# Substitutions in a minibinder against GTP cyclohydrolase I

The target is GTP cyclohydrolase I (GTP-CH-I).

Target sequence: MIVASYSFRVRYAEVDSMKFVYYGNYAQYFELGRVELFRKIGISYNEIEKRGIWLPVSEFSVKYIKSARYDDLLTVKTYIRKIPGVRIIFDYELFNEKNELITTASTTLYFFDPERKKIISCPDFLLTLIKDNWK

Starting binder sequence: GVSDYPVRVVISPDGREVYFKNIPFPPDDDPITVTLRRSPDGWYVTIRRDPDDEAVFLYRDDGEVELLRRR

The two are predicted to dock like this:
Amino acid sequence: MIVASYSFRVRYAEVDSMKFVYYGNYAQYFELGRVELFRKIGISYNEIEKRGIWLPVSEFSVKYIKSARYDDLLTVKTYIRKIPGVRIIFDYELFNEKNELITTASTTLYFFDPERKKIISCPDFLLTLIKDNWK
Amino acid sequence: GVSDYPVRVVISPDGREVYFKNIPFPPDDDPITVTLRRSPDGWYVTIRRDPDDEAVFLYRDDGEVELLRRR
């Protein structure tokens, strides 16, 4: 599998008037994790798109276990557990400074060629990067 | 139940950014699961607090929201 970690502080823009993170804003933390995982294996998300490959989300699941507040230091751990085919699945675990699990999530994305308007298998350049970094 | 707290979901056209407008209180030790699944004309949104407190909505691309099921 592939695993990556990324740490960040919760900002005021992400919280409500009681300083709790809005449930929807957790999605941006998972995106950060996904982007940093790609960087770890040697490609930016922007480069994937420049090569004519889009990765739309088809499923997103999140379990909110404990709250996060303004200025918390959070760590997102992002996983690819299966070699992708037509779909790529990321799993996420979000931890606070006390190393408590506060959120779990999963995203399923599919590979899309926008020029041909077709769903495709994971392109070879990306599949090679994933396999080369597989543990 | 979870159907009493309408979650507003906004999803970018490419599905890469997802926004929920507020659930009214934090989940501290009272977990809430939210699942979004793409359909041809919108998103199925499932909100679950436990197996017996669940609601399923259809958020259509035209902006309509329909409650499909609750427990």
């Amino acid at each position: 599998m592939i695993v990556a970690s990324y740490s960040f502080r919760v900002r005021y823009a992400e919280v409500d008037s009681m300083k709790f993170v809005y449930y929807g804003n957790y999605a941006q933390y998972f995106e950060l994790g996904r982007v940093e995982l790609f960087r770890k294996i040697g490609i930016s998300y922007n480069e994937i798109e420049k090569r004519g490959i889009w990765l739309p989300v088809s499923e997103f699941s999140v379990k909110y276990i404990k709250s996060a507040r303004y200025d918390d230091l959070l760590t997102v751990k992002t996983y690819i557990r299966k070699i992708p085919g037509v779909r790529i699945i990321f799993d996420y675990e979000l931890f606070n400074e006390k190393n408590e699990l506060i959120t779990t999530a999963s995203t399923t994305l599919y590979f899309f060629d926008p020029e041909r308007k077709k769903i495709i298998s994971c392109p070879d350049f990306l599949l090679t990067l994933i396999k080369d970094n597989w543990k | 139940g979870v159907s009493d707290y309408p979650v507003r979901v906004v999803i970018s056209p490419d599905g890469r950014e997802v926004y929920f407008k507020n659930i009214p209180f934090p989940p501290d030790d009272d977990p809430i699961t939210v699942t979004l699944r793409r359909s041809p004309d919108g998103w199925y949104v499932t909100i679950r607090r436990d197996p017996d407190d669940e609601a399923v909505f259809l958020y259509r691309d035209d902006g309509e929201v329909e409650l499909l099921r609750r427990r």

All structures and effects described here are computed predictions, and none has been confirmed by experiment.

Design 1. E17F, in a binder loop, is predicted to be neutral relative to the starting sequence, which serves as the baseline. The glutamate lies near the like charge of target E31, whereas phenylalanine rests against target A27, Q28 and E31. Removing a repulsion looks attractive, but binder P27 also loses contact with target Y23, which may offset any gain.

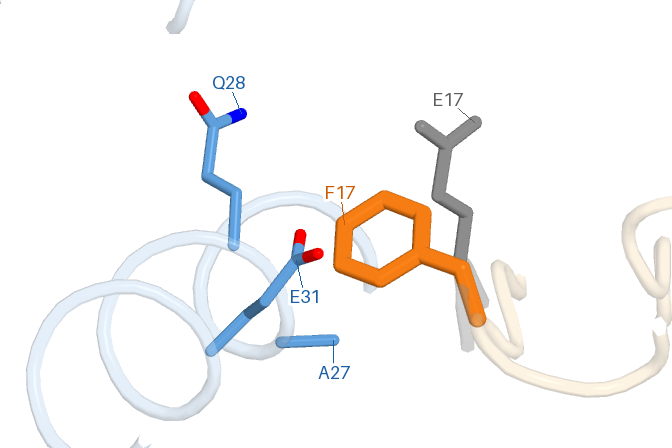
Binder E17F is shown with the old side chain in gray, the new one in orange, and target A27, Q28 and E31 in blue. Only one of the repeated predictions is pictured each time, with dashes for its possible hydrogen bonds; the text counts only contacts that most of the models share.

Design 2. The loop substitution I23L leaves predicted binding about the same, and the baseline stands. Both isomers lie against target Y23. Nearby contacts appear to be traded evenly: binder F25 gains target F20 and binder P26 gains target Y23, while binder P27 and I32 lose that tyrosine.

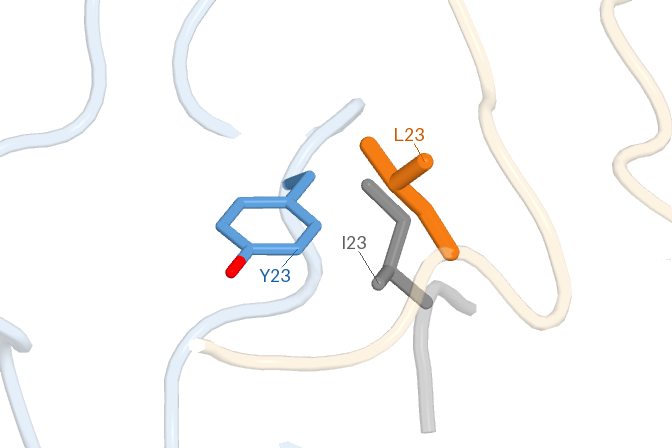
Binder I23L is shown beside target Y23.

Design 3. I32A, in the binder's third strand, is predicted to weaken binding and is discarded. Isoleucine touches target Y23 while its backbone hydrogen-bonds to that of target Y64. With alanine, the binder cannot be placed reliably. A methyl group probably offers too little hydrophobic surface to support this end of the strand pairing.

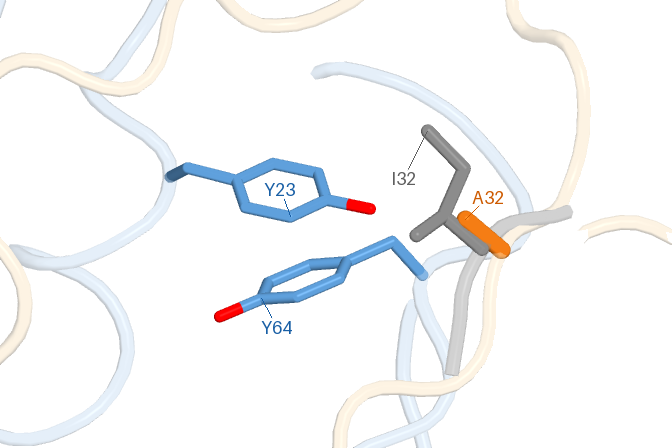
Binder I32A is shown with target Y23 and Y64.

Design 4. I23N is predicted to be neutral and is not kept. Asparagine exchanges the hydrophobic contact with target Y23 for a hydrogen bond to its backbone and a contact with target Y22. The new interactions seem to compensate for the old one.

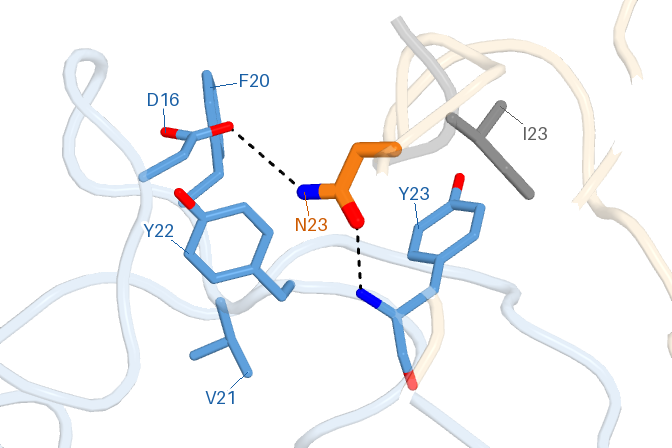
Binder I23N is shown among target D16, F20, V21, Y22 and Y23.

Design 5. L36M, in the third strand, has little predicted effect, so leucine stays. Methionine preserves both the backbone hydrogen bond and the packing with target F60, although binder F20 loses touch with that residue. A flexible hydrophobic side chain of similar size apparently does much the same job.

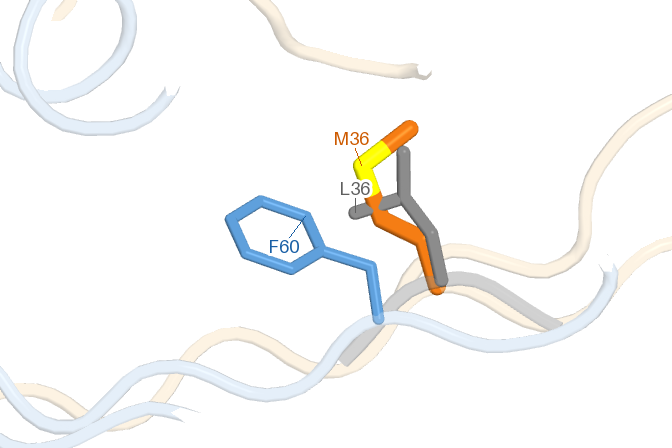
Binder L36M is shown beside target F60.

Design 6. T33I, also in the third strand, is predicted to be deleterious and is dropped. Threonine only grazes target S61, V62 and K63, yet the isoleucine variant has no dependable binding geometry. Such faint contacts do not explain the loss.

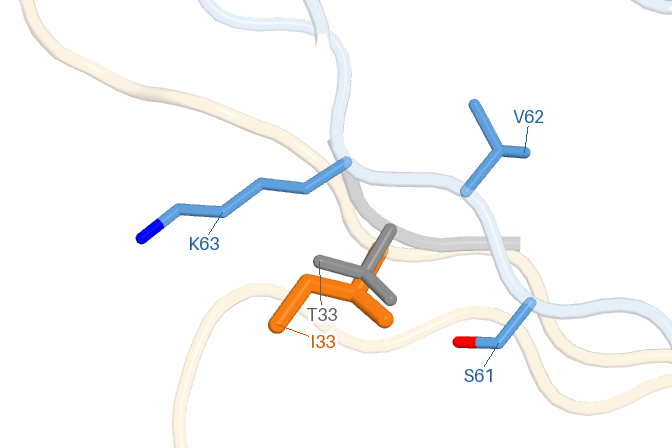
Binder T33I is shown with target S61, V62 and K63.

Design 7. T33L is predicted to weaken binding as well, again leaving the binder's placement uncertain. Isoleucine retains threonine's strand-friendly beta branch and leucine does not, so branching alone cannot account for both results. The small size or hydroxyl of threonine may matter, and it remains in the baseline.

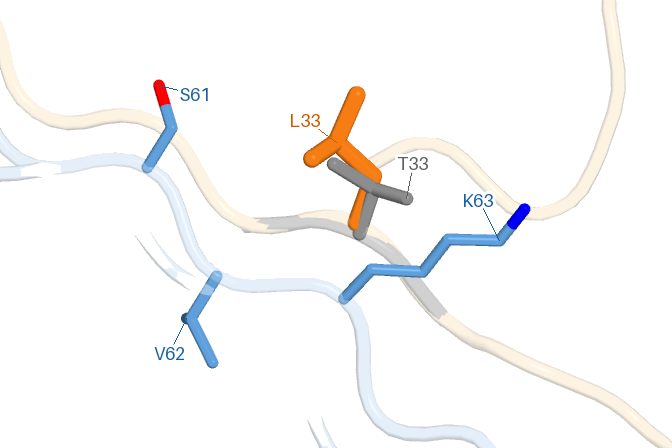
Binder T33L is shown with target S61, V62 and K63.

Design 8. F20L, in the binder's second strand, is predicted to be neutral and is not adopted. The phenylalanine ring nestles against target G24, F60, V62 and Y64, while leucine merely brushes G24, V62 and Y64. The contacts leave it unclear why giving up this packing costs so little.

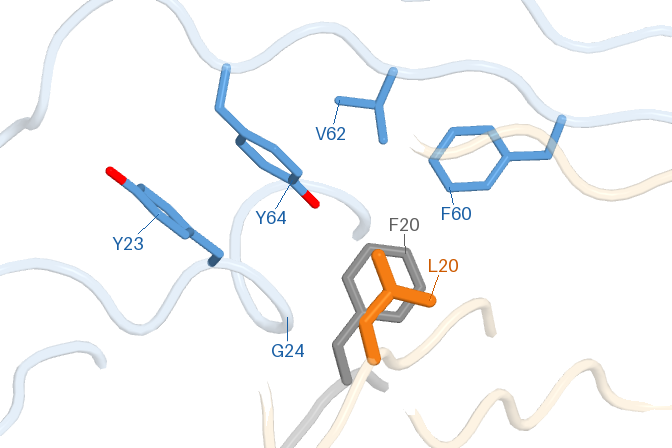
Binder F20L is shown among target Y23, G24, F60, V62 and Y64.

Design 9. With T35R in the third strand, predicted binding is essentially unchanged, and threonine is retained. Arginine still touches target S61 but loses the hydrogen bond to it. Elsewhere, binder R16 and V18 gain target E31 and A27, respectively, and binder E17 no longer sits close to target E31. Binder F20 loses target F60 and binder W43 loses target S58, so the changes may cancel.

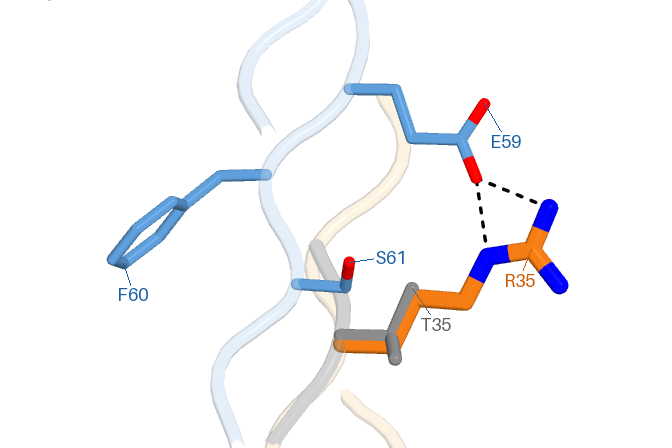
Binder T35R is shown with target E59, F60 and S61.

Design 10. V34L, in the same strand, is predicted to be neutral and is set aside. Like valine, leucine pairs its backbone with target V62 and leans on target Y64. Binder P26 replaces P27 against target Y23. Binder D14 and E17 also cease to crowd the negative charges of target E49 and E31, without a net predicted benefit.

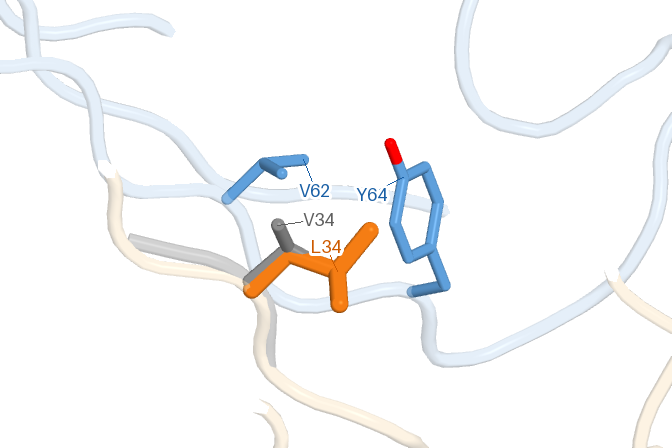
Binder V34L is shown with target V62 and Y64.

Design 11. L36F is predicted neither to strengthen nor to weaken binding, so the baseline holds. Phenylalanine keeps leucine's backbone hydrogen bond and packing with target F60, while binder P27 loses target Y23. The ring finds no additional partner, which may be why its bulk adds nothing.

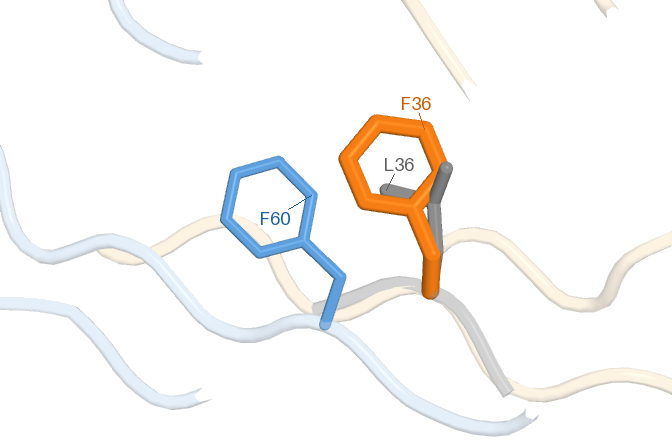
Binder L36F is shown beside target F60.

Design 12. The loop substitution D29N is predicted to be neutral and is not carried forward. Aspartate makes only glancing contact with target I65 and K66, whereas asparagine forms a backbone-to-backbone hydrogen bond with I65. Such a bond may bring little if it simply replaces bonds to water.

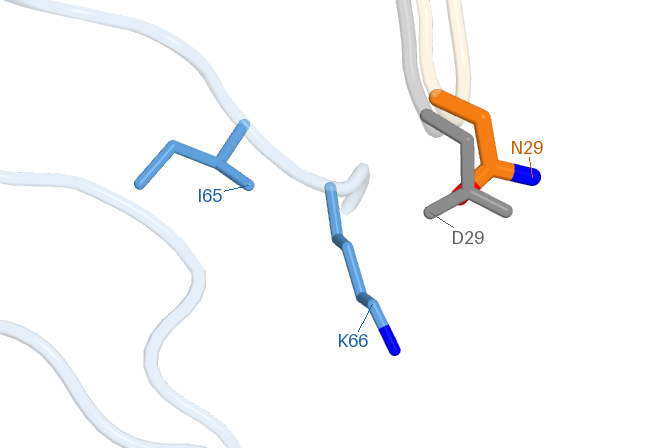
Binder D29N is shown with target I65 and K66.

Design 13. D28E, in the same loop, makes no appreciable difference to predicted binding, and aspartate stays. Aspartate hydrogen-bonds to both the side chain and backbone of target S67. The longer glutamate loses the backbone bond but reaches target K66. Other changes also look balanced: binder F25 gains target F20, binder P26 replaces P27 on target Y23, and binder V34 loses target Y64.

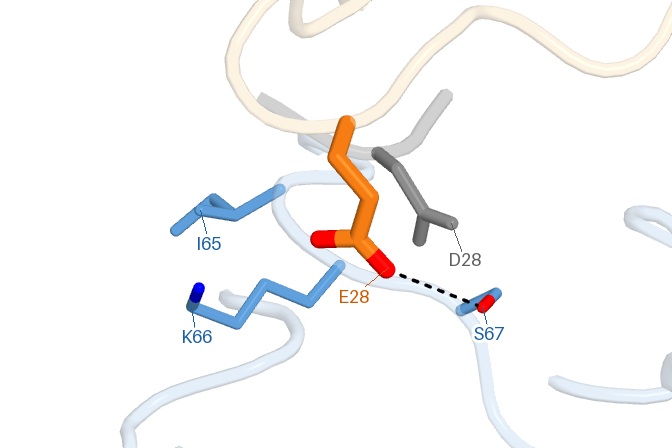
Binder D28E is shown with target I65, K66 and S67.

Design 14. The loop substitution D14R is predicted to strengthen binding and enters the baseline. Aspartate places a negative charge near target E49, whereas arginine forms a salt bridge with it and lies against target W54. The gain plausibly comes from turning repulsion into attraction with a side chain long enough to reach the tryptophan.

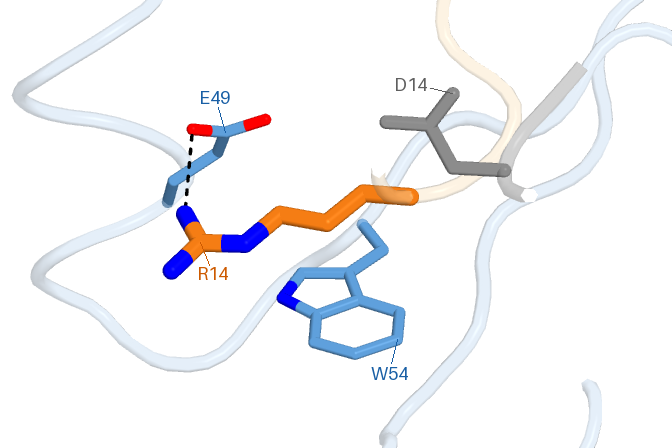
Binder D14R is shown with target E49 and W54.

Design 15. L36Y is predicted to be deleterious relative to the D14R baseline and is rejected. In this background, leucine contributes only its backbone hydrogen bond to target F60. Tyrosine keeps that bond and adds packing on F60, but binder R16 loses target Y45 and binder Y19 loses target A27. Since methionine and phenylalanine are tolerated, the hydroxyl may be hard to accommodate, although those comparisons use the earlier baseline.

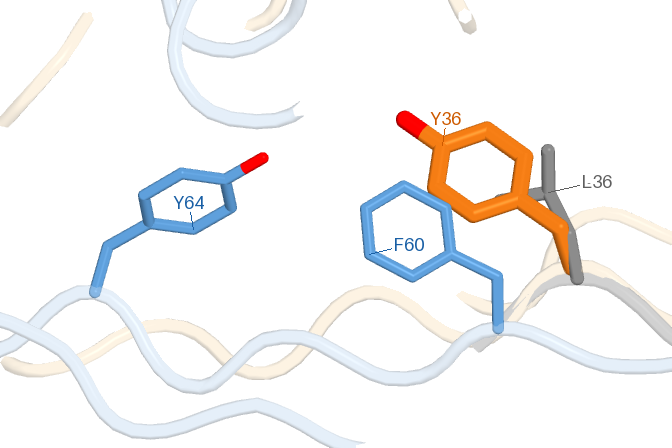
Binder L36Y is shown with target F60 and Y64.

Design 16. V18L, in the second strand, is predicted to weaken binding, so valine remains. Both residues touch target V57, but with leucine the neighboring binder Y19 shifts from target A27 to Q28. The longer side chain, lacking a beta branch, may seat this strand less favorably.

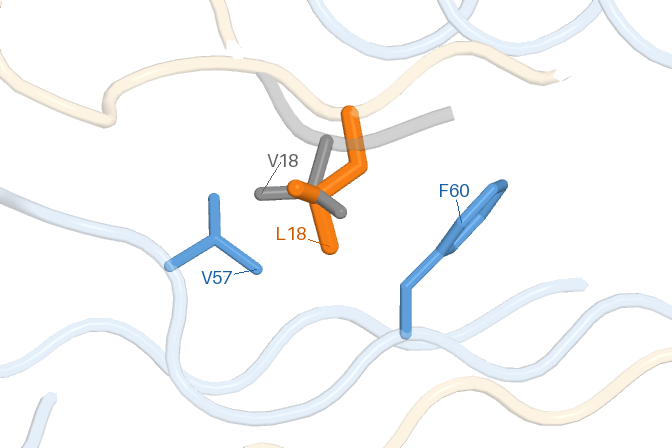
Binder V18L is shown with target V57 and F60.

Design 17. I23L, now on the D14R baseline, is predicted to strengthen binding greatly and is kept. Here isoleucine has no persistent contact with the target, while leucine reaches target Y23. In addition, binder R16 gains a salt bridge to target E31, the backbone of binder P26 hydrogen-bonds to target Y23, and binder P27 meets target F20. The same substitution is predicted to be neutral in design 2, so its value depends on D14R. One reading is that arginine shifts the binder into a position where leucine fits better.

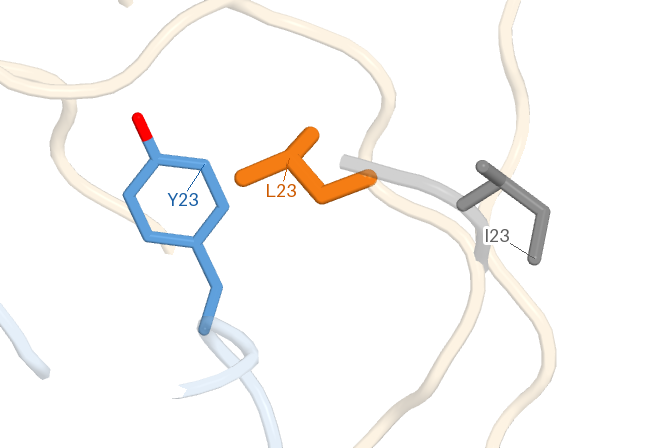
Binder I23L is shown beside target Y23, with the old binder superimposed on the new pose.

The best design overall combines D14R and I23L and is predicted to bind much more strongly than the starting binder.

Final sequence: GVSDYPVRVVISPRGREVYFKNLPFPPDDDPITVTLRRSPDGWYVTIRRDPDDEAVFLYRDDGEVELLRRR

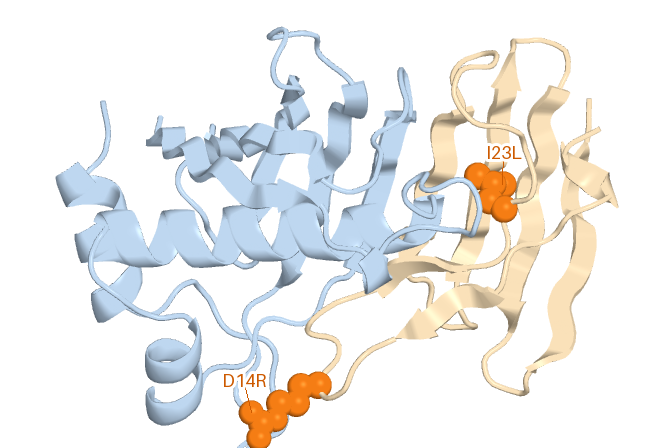
The whole final complex is shown with the target in pale blue, the binder in pale orange, and the side chains introduced by D14R and I23L as orange spheres.

The predictions favor a binder that pairs a strand with the target's own. The backbones of binder I32, V34, L36 and R38 hydrogen-bond to target Y64, V62, F60 and S58, respectively. Along this strand, they favor a substantial hydrophobic side chain at position 32, threonine at 33 and a nonpolar residue at 36. Beside it, binder V18 suits target V57, and binder F20 covers the patch around target F60, V62 and Y64, though leucine is tolerated there in the starting background.

The predicted gains lie in the loops. They favor long, positive side chains at binder positions 14 and 16, with R14 meeting target E49 and W54 and R16 bridging target E31 and E49. Once R14 is present, leucine is preferred at binder position 23, against target Y23. The predictions argue against an acidic residue at binder position 14, alanine at 32, isoleucine or leucine at 33, tyrosine at 36 and leucine at 18.